Researcher: An isoleucine sits in a loop of this target, a bacterial Trm112 family protein, and a nanobody closes around it.
Target sequence: MDRKLLDLLCSPDTRQPLSLLDSAGLEALNRAIAAGTVRKADGSTLAQPLREALVSRDRKQVFRVEDGIPVLLAEEAIDSSQVADFPAR
Starting nanobody: QVQLVESGGGLVQAGGTLKLSCAASGSIDDFDIMAWYRQAPGKQRELVASIILEISIRYADSVKGRFTISKDNAENTLYLRMNSLKPEDTAVYYCKAGDLRRGQAYYYWGQGTQVTVSS
What holds them together?

Modeller: Every structure and binding outcome here is computed, not measured. Numbering runs sequentially along each chain. Binder Ile33, Tyr37 and Ile52 surround that residue, target Ile69. CDR2 covers the target's Lys4, Leu5 and Leu8 on a helix, while CDR3 follows its loop from Pro70 to Leu73. This start is the incumbent until a design beats it.

Researcher: Does affinity rise or fall with Leu53Ile, Ser56Gly, Gly103Ile and Ala105Leu?

Modeller: It is predicted to fall, so the incumbent stays. Binder Leu53 rests on target Leu5 and Leu8, and Ala105 pairs its backbone with target Leu72, while the other two only graze the surface. The variant yields no reliable model, so the cause is unclear.

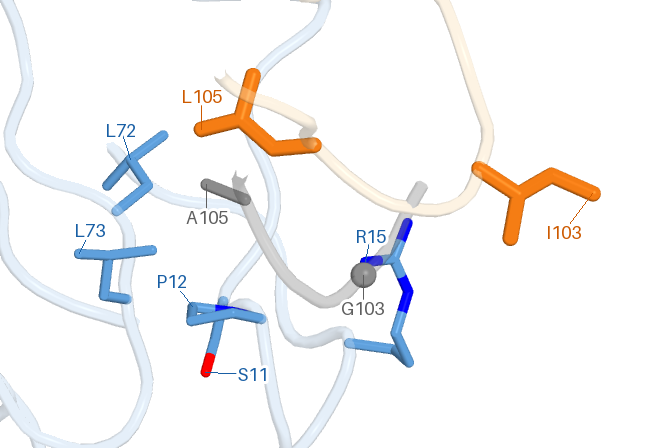
Ala105Leu and Gly103Ile near target Pro12, Arg15 and Leu72, with old side chains gray, new ones orange and target residues blue. The close-ups each come from a single predicted structure, whose polar contacts are dashed; the discussion ignores those that don't recur across predictions.

Researcher: Is the binder improved by Gly103Ser and Ala105Arg?

Modeller: It appears not; predicted binding is about the same, and both are dropped. In CDR3, Ser103 makes no lasting contact, and Arg105 trades the backbone bond to target Leu72 for a brush with target Leu73 and Glu75. That bond seems dispensable.

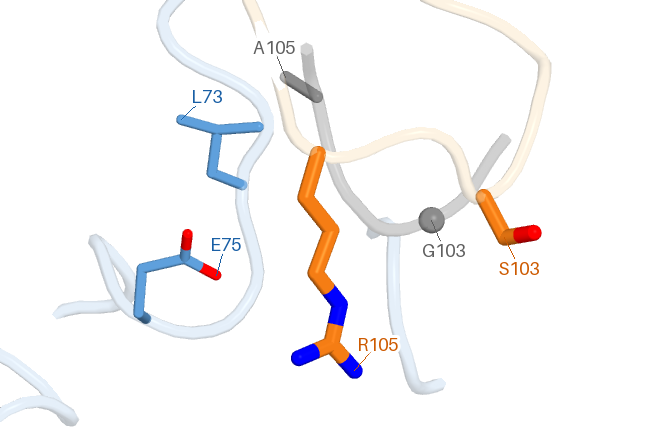
Ala105Arg and Gly103Ser near target Leu73 and Glu75, with the old binder laid onto the new pose.

Researcher: Would it bind better or worse after Leu100Pro and Arg102Gln?

Modeller: Worse, by prediction. The incumbent's Leu100 lies against target Pro70 and Leu72, while Arg102 only skims target Arg15. Proline restricts the backbone and removes a hydrogen-bond donor, which might distort CDR3, but the variant's placement is too uncertain to tell.

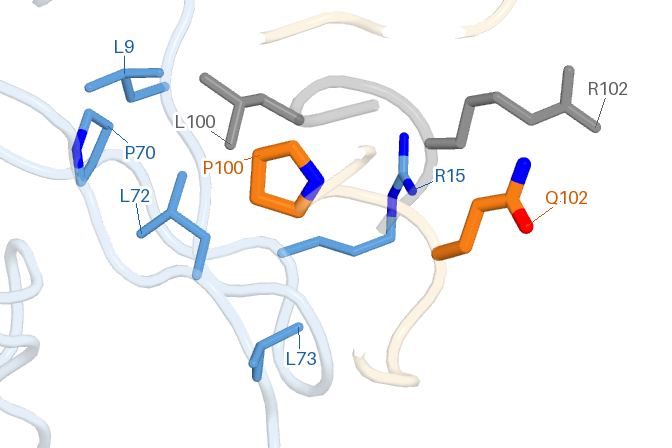
Leu100Pro and Arg102Gln near target Arg15, Pro70 and Leu72.

Researcher: Do Arg102Tyr and Tyr106Leu damage the interface?

Modeller: No, predicted binding holds, though the incumbent stays. Both CDR3 positions lose faint contacts, with target Arg15 and Leu73 respectively. Binder Ser56 settles against target Leu5, and Ala105 loses its packing with target Leu72. The changed side chains seem peripheral.

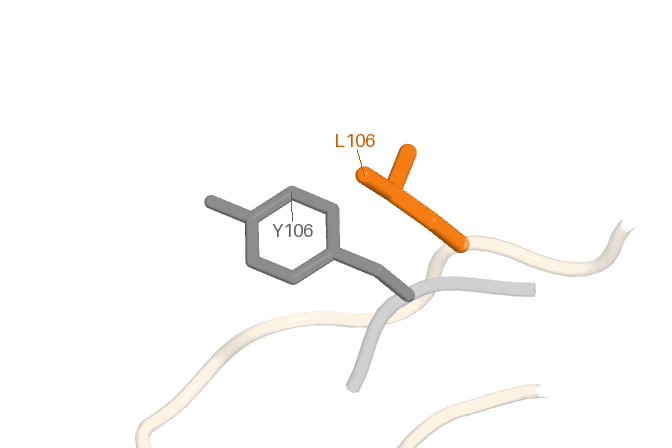
Tyr106Leu, with no target residue close enough to draw.

Researcher: Is affinity gained or lost with Leu100Val and Tyr107Ser?

Modeller: Neither, the prediction says, so they are set aside. The shorter Val100 hardly reaches target Pro70 and Leu72. Ser107 gives up the tyrosine's hydrogen bond to the target's Pro70 backbone and its contact with Leu73. Binder Ser56 again meets target Leu5, perhaps compensating, or these CDR3 contacts may contribute little.

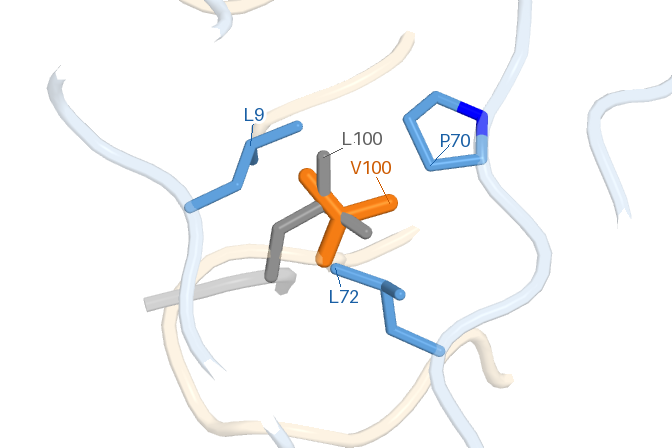
Leu100Val beside target Leu9, Pro70 and Leu72.

Researcher: Do Ser56Gly and Tyr106Arg help?

Modeller: Apparently not; modelled binding is similar, and neither is kept. In CDR2, Gly56 retains a light touch on target Asp2 but leaves target Leu5, and Arg106 finds no stable partner. Binder Arg101 gains target Leu8 while Ile52 loses target Ile69, possibly an even trade.

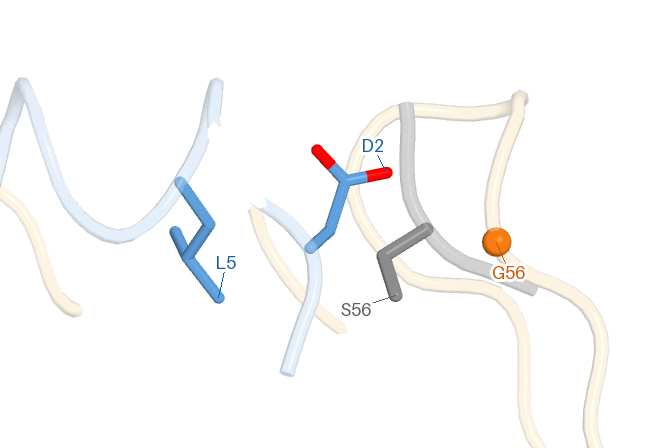
Ser56Gly beside target Asp2 and Leu5.

Researcher: Better or worse after Ile33Val and Arg101Tyr?

Modeller: Far better in the prediction, making this the incumbent. Val33 in CDR1 keeps the contact with target Ile69. Arg101 offered a backbone bond to target Arg15, whereas Tyr101 lies against target Pro12 and Leu72 and hydrogen-bonds to the target's Cys10 backbone. A ring with a polar tip plausibly suits that mix of nonpolar surface and exposed backbone. The pose also shifts: binder Tyr37 bonds to target Asp67 as Arg58 leaves it, and Ile55 reaches target Leu8. Neither change can take sole credit.

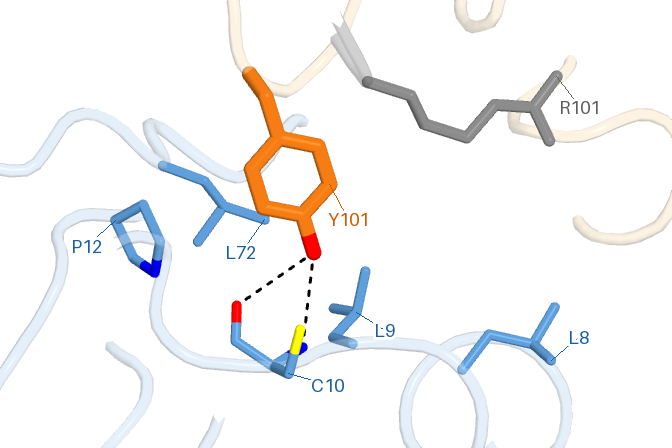
Arg101Tyr among target Cys10, Pro12 and Leu72, with the old binder laid onto the new pose.

Researcher: Does the interface suffer from Ile52Val, Leu53Phe, Tyr101Asp and Arg102His?

Modeller: Yes, predicted binding suffers greatly, and the incumbent stands. Its Ile52 bridges target Leu5 and Ile69, Leu53 covers the helix, and Tyr101 meets target Pro12 and Leu72. No dependable pose emerges. Putting a charge in the ring's place is one plausible cause, and reshaping CDR2's hydrophobic pair is another.

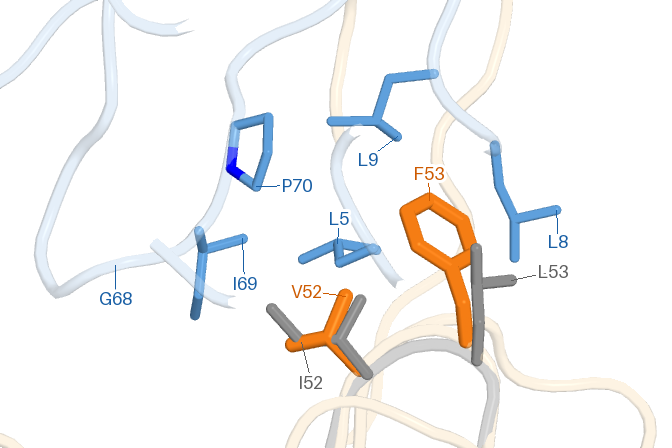
Ile52Val and Leu53Phe near target Leu5, Leu8 and Ile69, with the variant laid onto the earlier pose.

Researcher: Would Ile55Thr and Ser56Thr raise or lower affinity?

Modeller: They are predicted to lower it sharply. The incumbent's Ile55 leans on target Lys4 and Leu8, and its Ser56 on target Asp2 and Leu5. The variant cannot be placed with confidence. Threonine may be too polar at 55, or its branch may crowd 56.

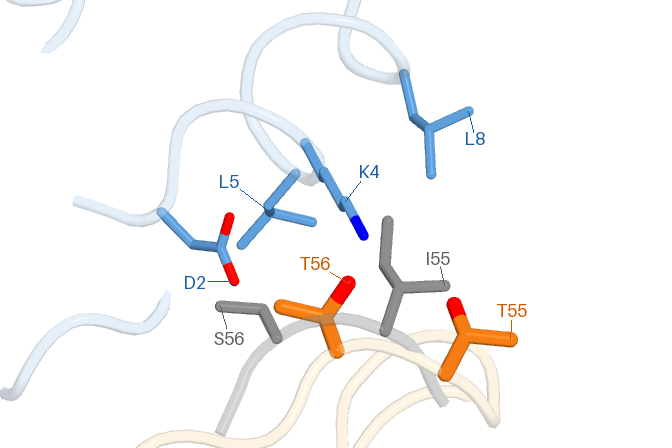
Ile55Thr and Ser56Thr beside target Asp2, Lys4, Leu5 and Leu8.

Researcher: Are Glu54Asp, Ile55Val, Arg102Ser and Gly103Ser an improvement?

Modeller: They appear so; predicted binding improves and all four carry forward. Val55 keeps target Lys4 and Leu8 and adds Leu5, and binder Leu100 gains target Leu72. Asp54 stays off the target, and both serines only brush target Leu73, like their predecessors. A compact nonpolar residue may nestle better against the helix, though valine is not tested alone.

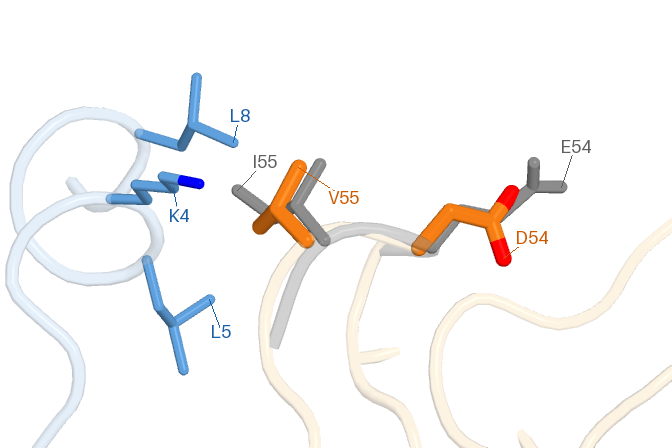
Ile55Val and Glu54Asp near target Lys4, Leu5 and Leu8.

Researcher: How would it bind after Ile52Trp, Leu53Phe, Ser56Lys and Arg58Tyr?

Modeller: Far worse, the model suggests, so the incumbent remains. Trp52 spreads further, adding target Met1, Leu9 and Pro70, but the pose moves. Phe53 slips off target Leu5, Lys56 leaves target Asp2, and Tyr58 forfeits the incumbent's salt bridge to target Glu52. Binder Tyr37 now bonds to target Asp67's backbone instead of its side chain, and Leu47 loses that residue. The added bulk probably disturbs the fit despite touching more surface.

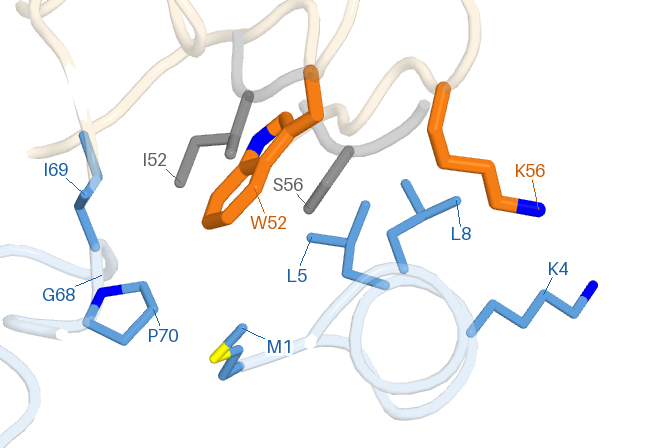
Ile52Trp and Ser56Lys near target Met1, Leu5, Leu8 and Ile69.

Researcher: Is any harm done by Val55Thr, Leu100Ile, Tyr101Trp and Ser102Gly?

Modeller: Yes, a large loss is predicted. Trp101 preserves the tyrosine's contacts and adds target Leu9, Ile100 holds target Pro70 and bonds to Leu72's backbone, and Gly102 stays marginal. The visible weakening is in CDR2, where Thr55 only grazes the helix and Ser56 loses target Asp2. Threonine has valine's shape with a hydroxyl replacing a methyl, so polarity is a reasonable suspect.

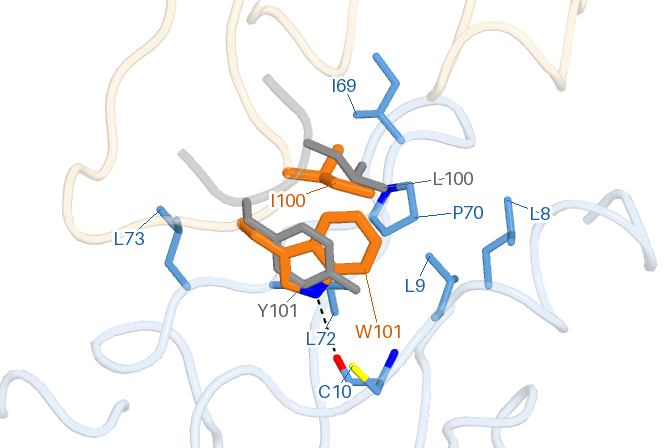
Tyr101Trp and Leu100Ile near target Leu9, Cys10, Pro70 and Leu72.

Researcher: Does affinity go up or down with Ile52Leu and Tyr107Arg?

Modeller: Down, in the prediction, and both are discarded. Leu52 still bridges target Leu5 and Ile69, and position 107 moves its faint contact from target Ile69 to Val71 and Leu73. Binder Leu100 gains a backbone bond to target Leu72, but Tyr37 loses target Asp67 altogether, which may explain the decline.

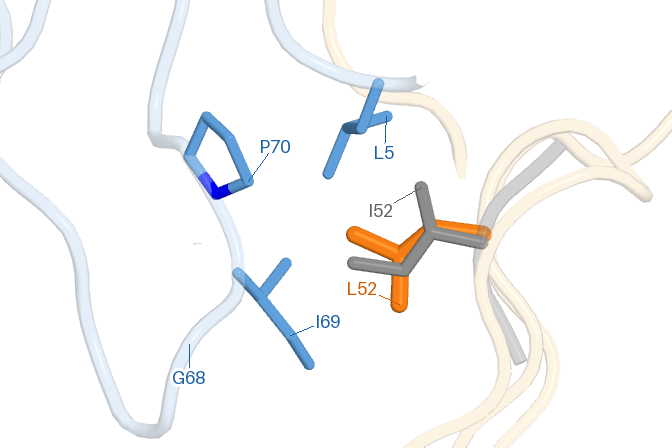
Ile52Leu beside target Leu5 and Ile69.

Researcher: Does the binder benefit from Met34Leu and Asp99Asn?

Modeller: It appears so; predicted binding is better, and this becomes the incumbent. Neither position, in CDR1 and CDR3 respectively, holds a contact with the target before or after, so the contacts don't explain it. An effect on loop shape or overall charge is conceivable.

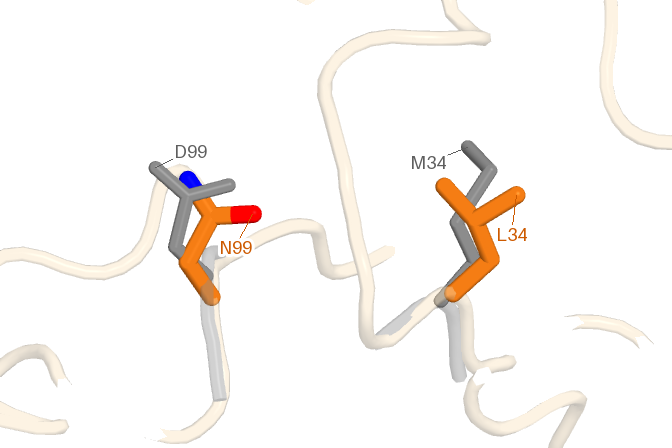
Met34Leu and Asp99Asn, with no target residue near enough to show.

Researcher: Would binding be stronger or weaker after Leu34Ile, Val55Ile, Ser102Ala and Ala105Gly?

Modeller: Weaker, as modelled, so the incumbent stays. Ile55 meets target Lys4 and Leu8 just as valine does here, Ala102 still skims target Leu73, and positions 34 and 105 stay out of contact. Binder Leu100 even gains a backbone bond to target Leu72. Nothing in the contacts accounts for the loss.

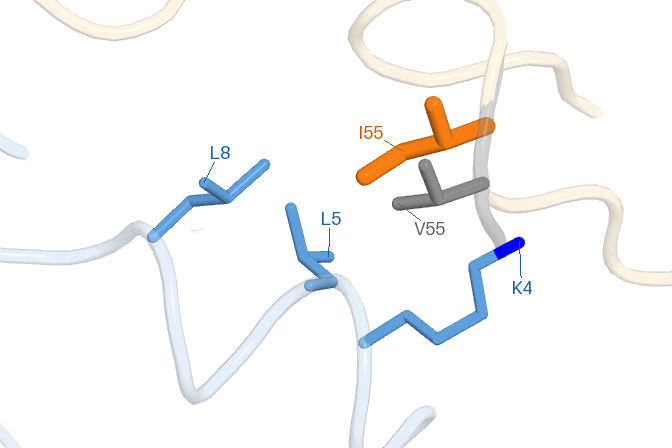
Val55Ile beside target Lys4, Leu5 and Leu8.

Researcher: Do Ser56Asn and Ser102Ile weaken the interface?

Modeller: No, they are predicted to benefit binding, and both join the incumbent. Asn56 keeps serine's contacts with target Asp2 and Leu5 and adds a hydrogen bond to that aspartate's backbone, presumably through its longer reach. Ile102 remains at the fringe of target Leu73. The new bond is the likelier explanation, though the changes come together.

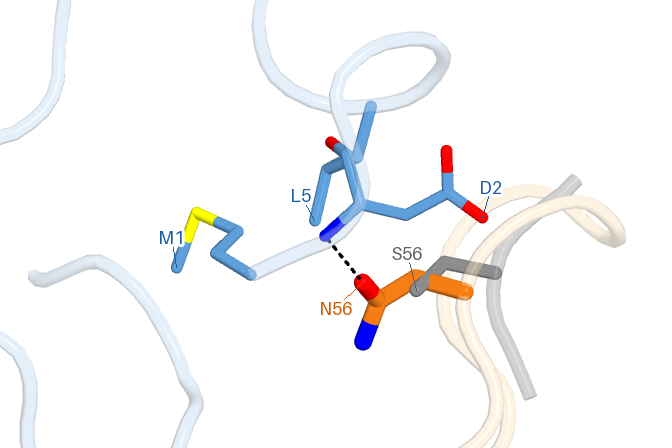
Ser56Asn beside target Met1, Asp2 and Leu5.

Researcher: Is affinity lost or gained with Leu53Phe, Val55Thr, Tyr101Thr and Ile102Tyr?

Modeller: A large loss is predicted. Phe53 keeps target Leu5 and Leu8, and Tyr102 stays peripheral, but Thr55 lets go of the helix. Thr101 loses the bond to target Cys10 and the contact with Pro12. Binder Ile52 also leaves target Ile69, and Tyr37 switches to target Asp67's backbone. Binder Gln104 finds target Glu66, which seems poor compensation for so much lost packing.

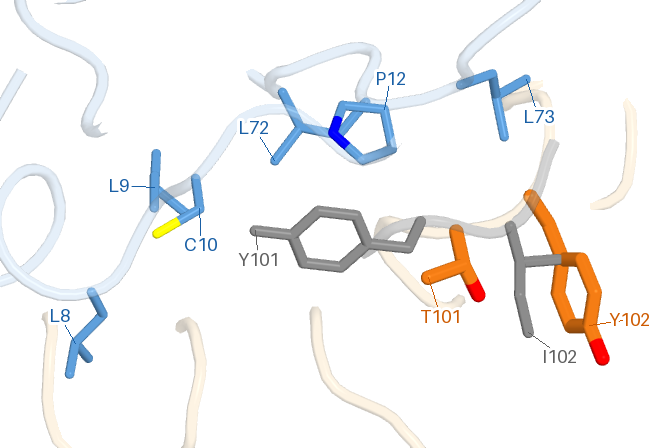
Tyr101Thr and Ile102Tyr near target Cys10, Pro12, Leu72 and Leu73.

Researcher: Which design is best overall?

Modeller: The incumbent, carrying Ile33Val, Met34Leu, Glu54Asp, Ile55Val, Ser56Asn, Asp99Asn, Arg101Tyr, Arg102Ile and Gly103Ser. It is predicted to bind far better than the start, with a confidently modelled interface.
Its sequence: QVQLVESGGGLVQAGGTLKLSCAASGSIDDFDVLAWYRQAPGKQRELVASIILDVNIRYADSVKGRFTISKDNAENTLYLRMNSLKPEDTAVYYCKAGNLYISQAYYYWGQGTQVTVSS

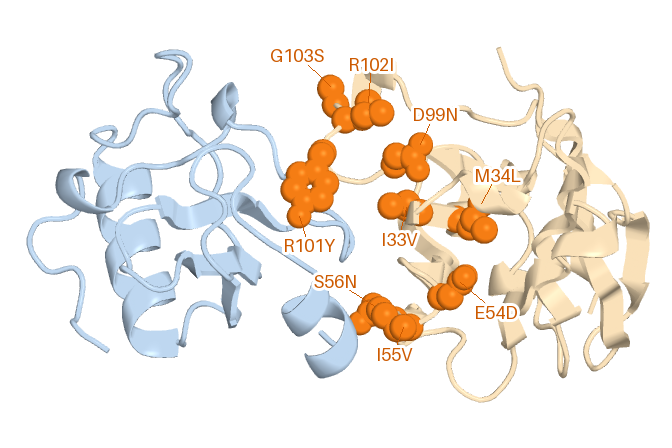
The whole final complex, target pale blue and binder pale orange, with side chains that differ from the start as orange spheres.

Researcher: What does this target want from a binder?

Modeller: The predictions favor modest aliphatic side chains at the centre: binder Val33 and Ile52 against target Ile69, Ile52, Leu53 and Val55 along the target's helix, and Leu100 on target Pro70. They favor tyrosine at 101, covering target Pro12 and Leu72 while bonding to Cys10's backbone. Around the rim they favor polar partners: binder Tyr37 for target Asp67, Asn56 for the target's Asp2 backbone, and Arg58 for target Glu52. Binder position 102 accepts varied side chains and contributes little direct contact.

They disfavor threonine at binder position 55, phenylalanine at 53, replacing Ile52, and small polar or acidic residues at 101, although each of those appears only alongside other changes. Extra contacts from bulky residues are not predicted to pay when the fit against the target's helix and Asp67 is disturbed.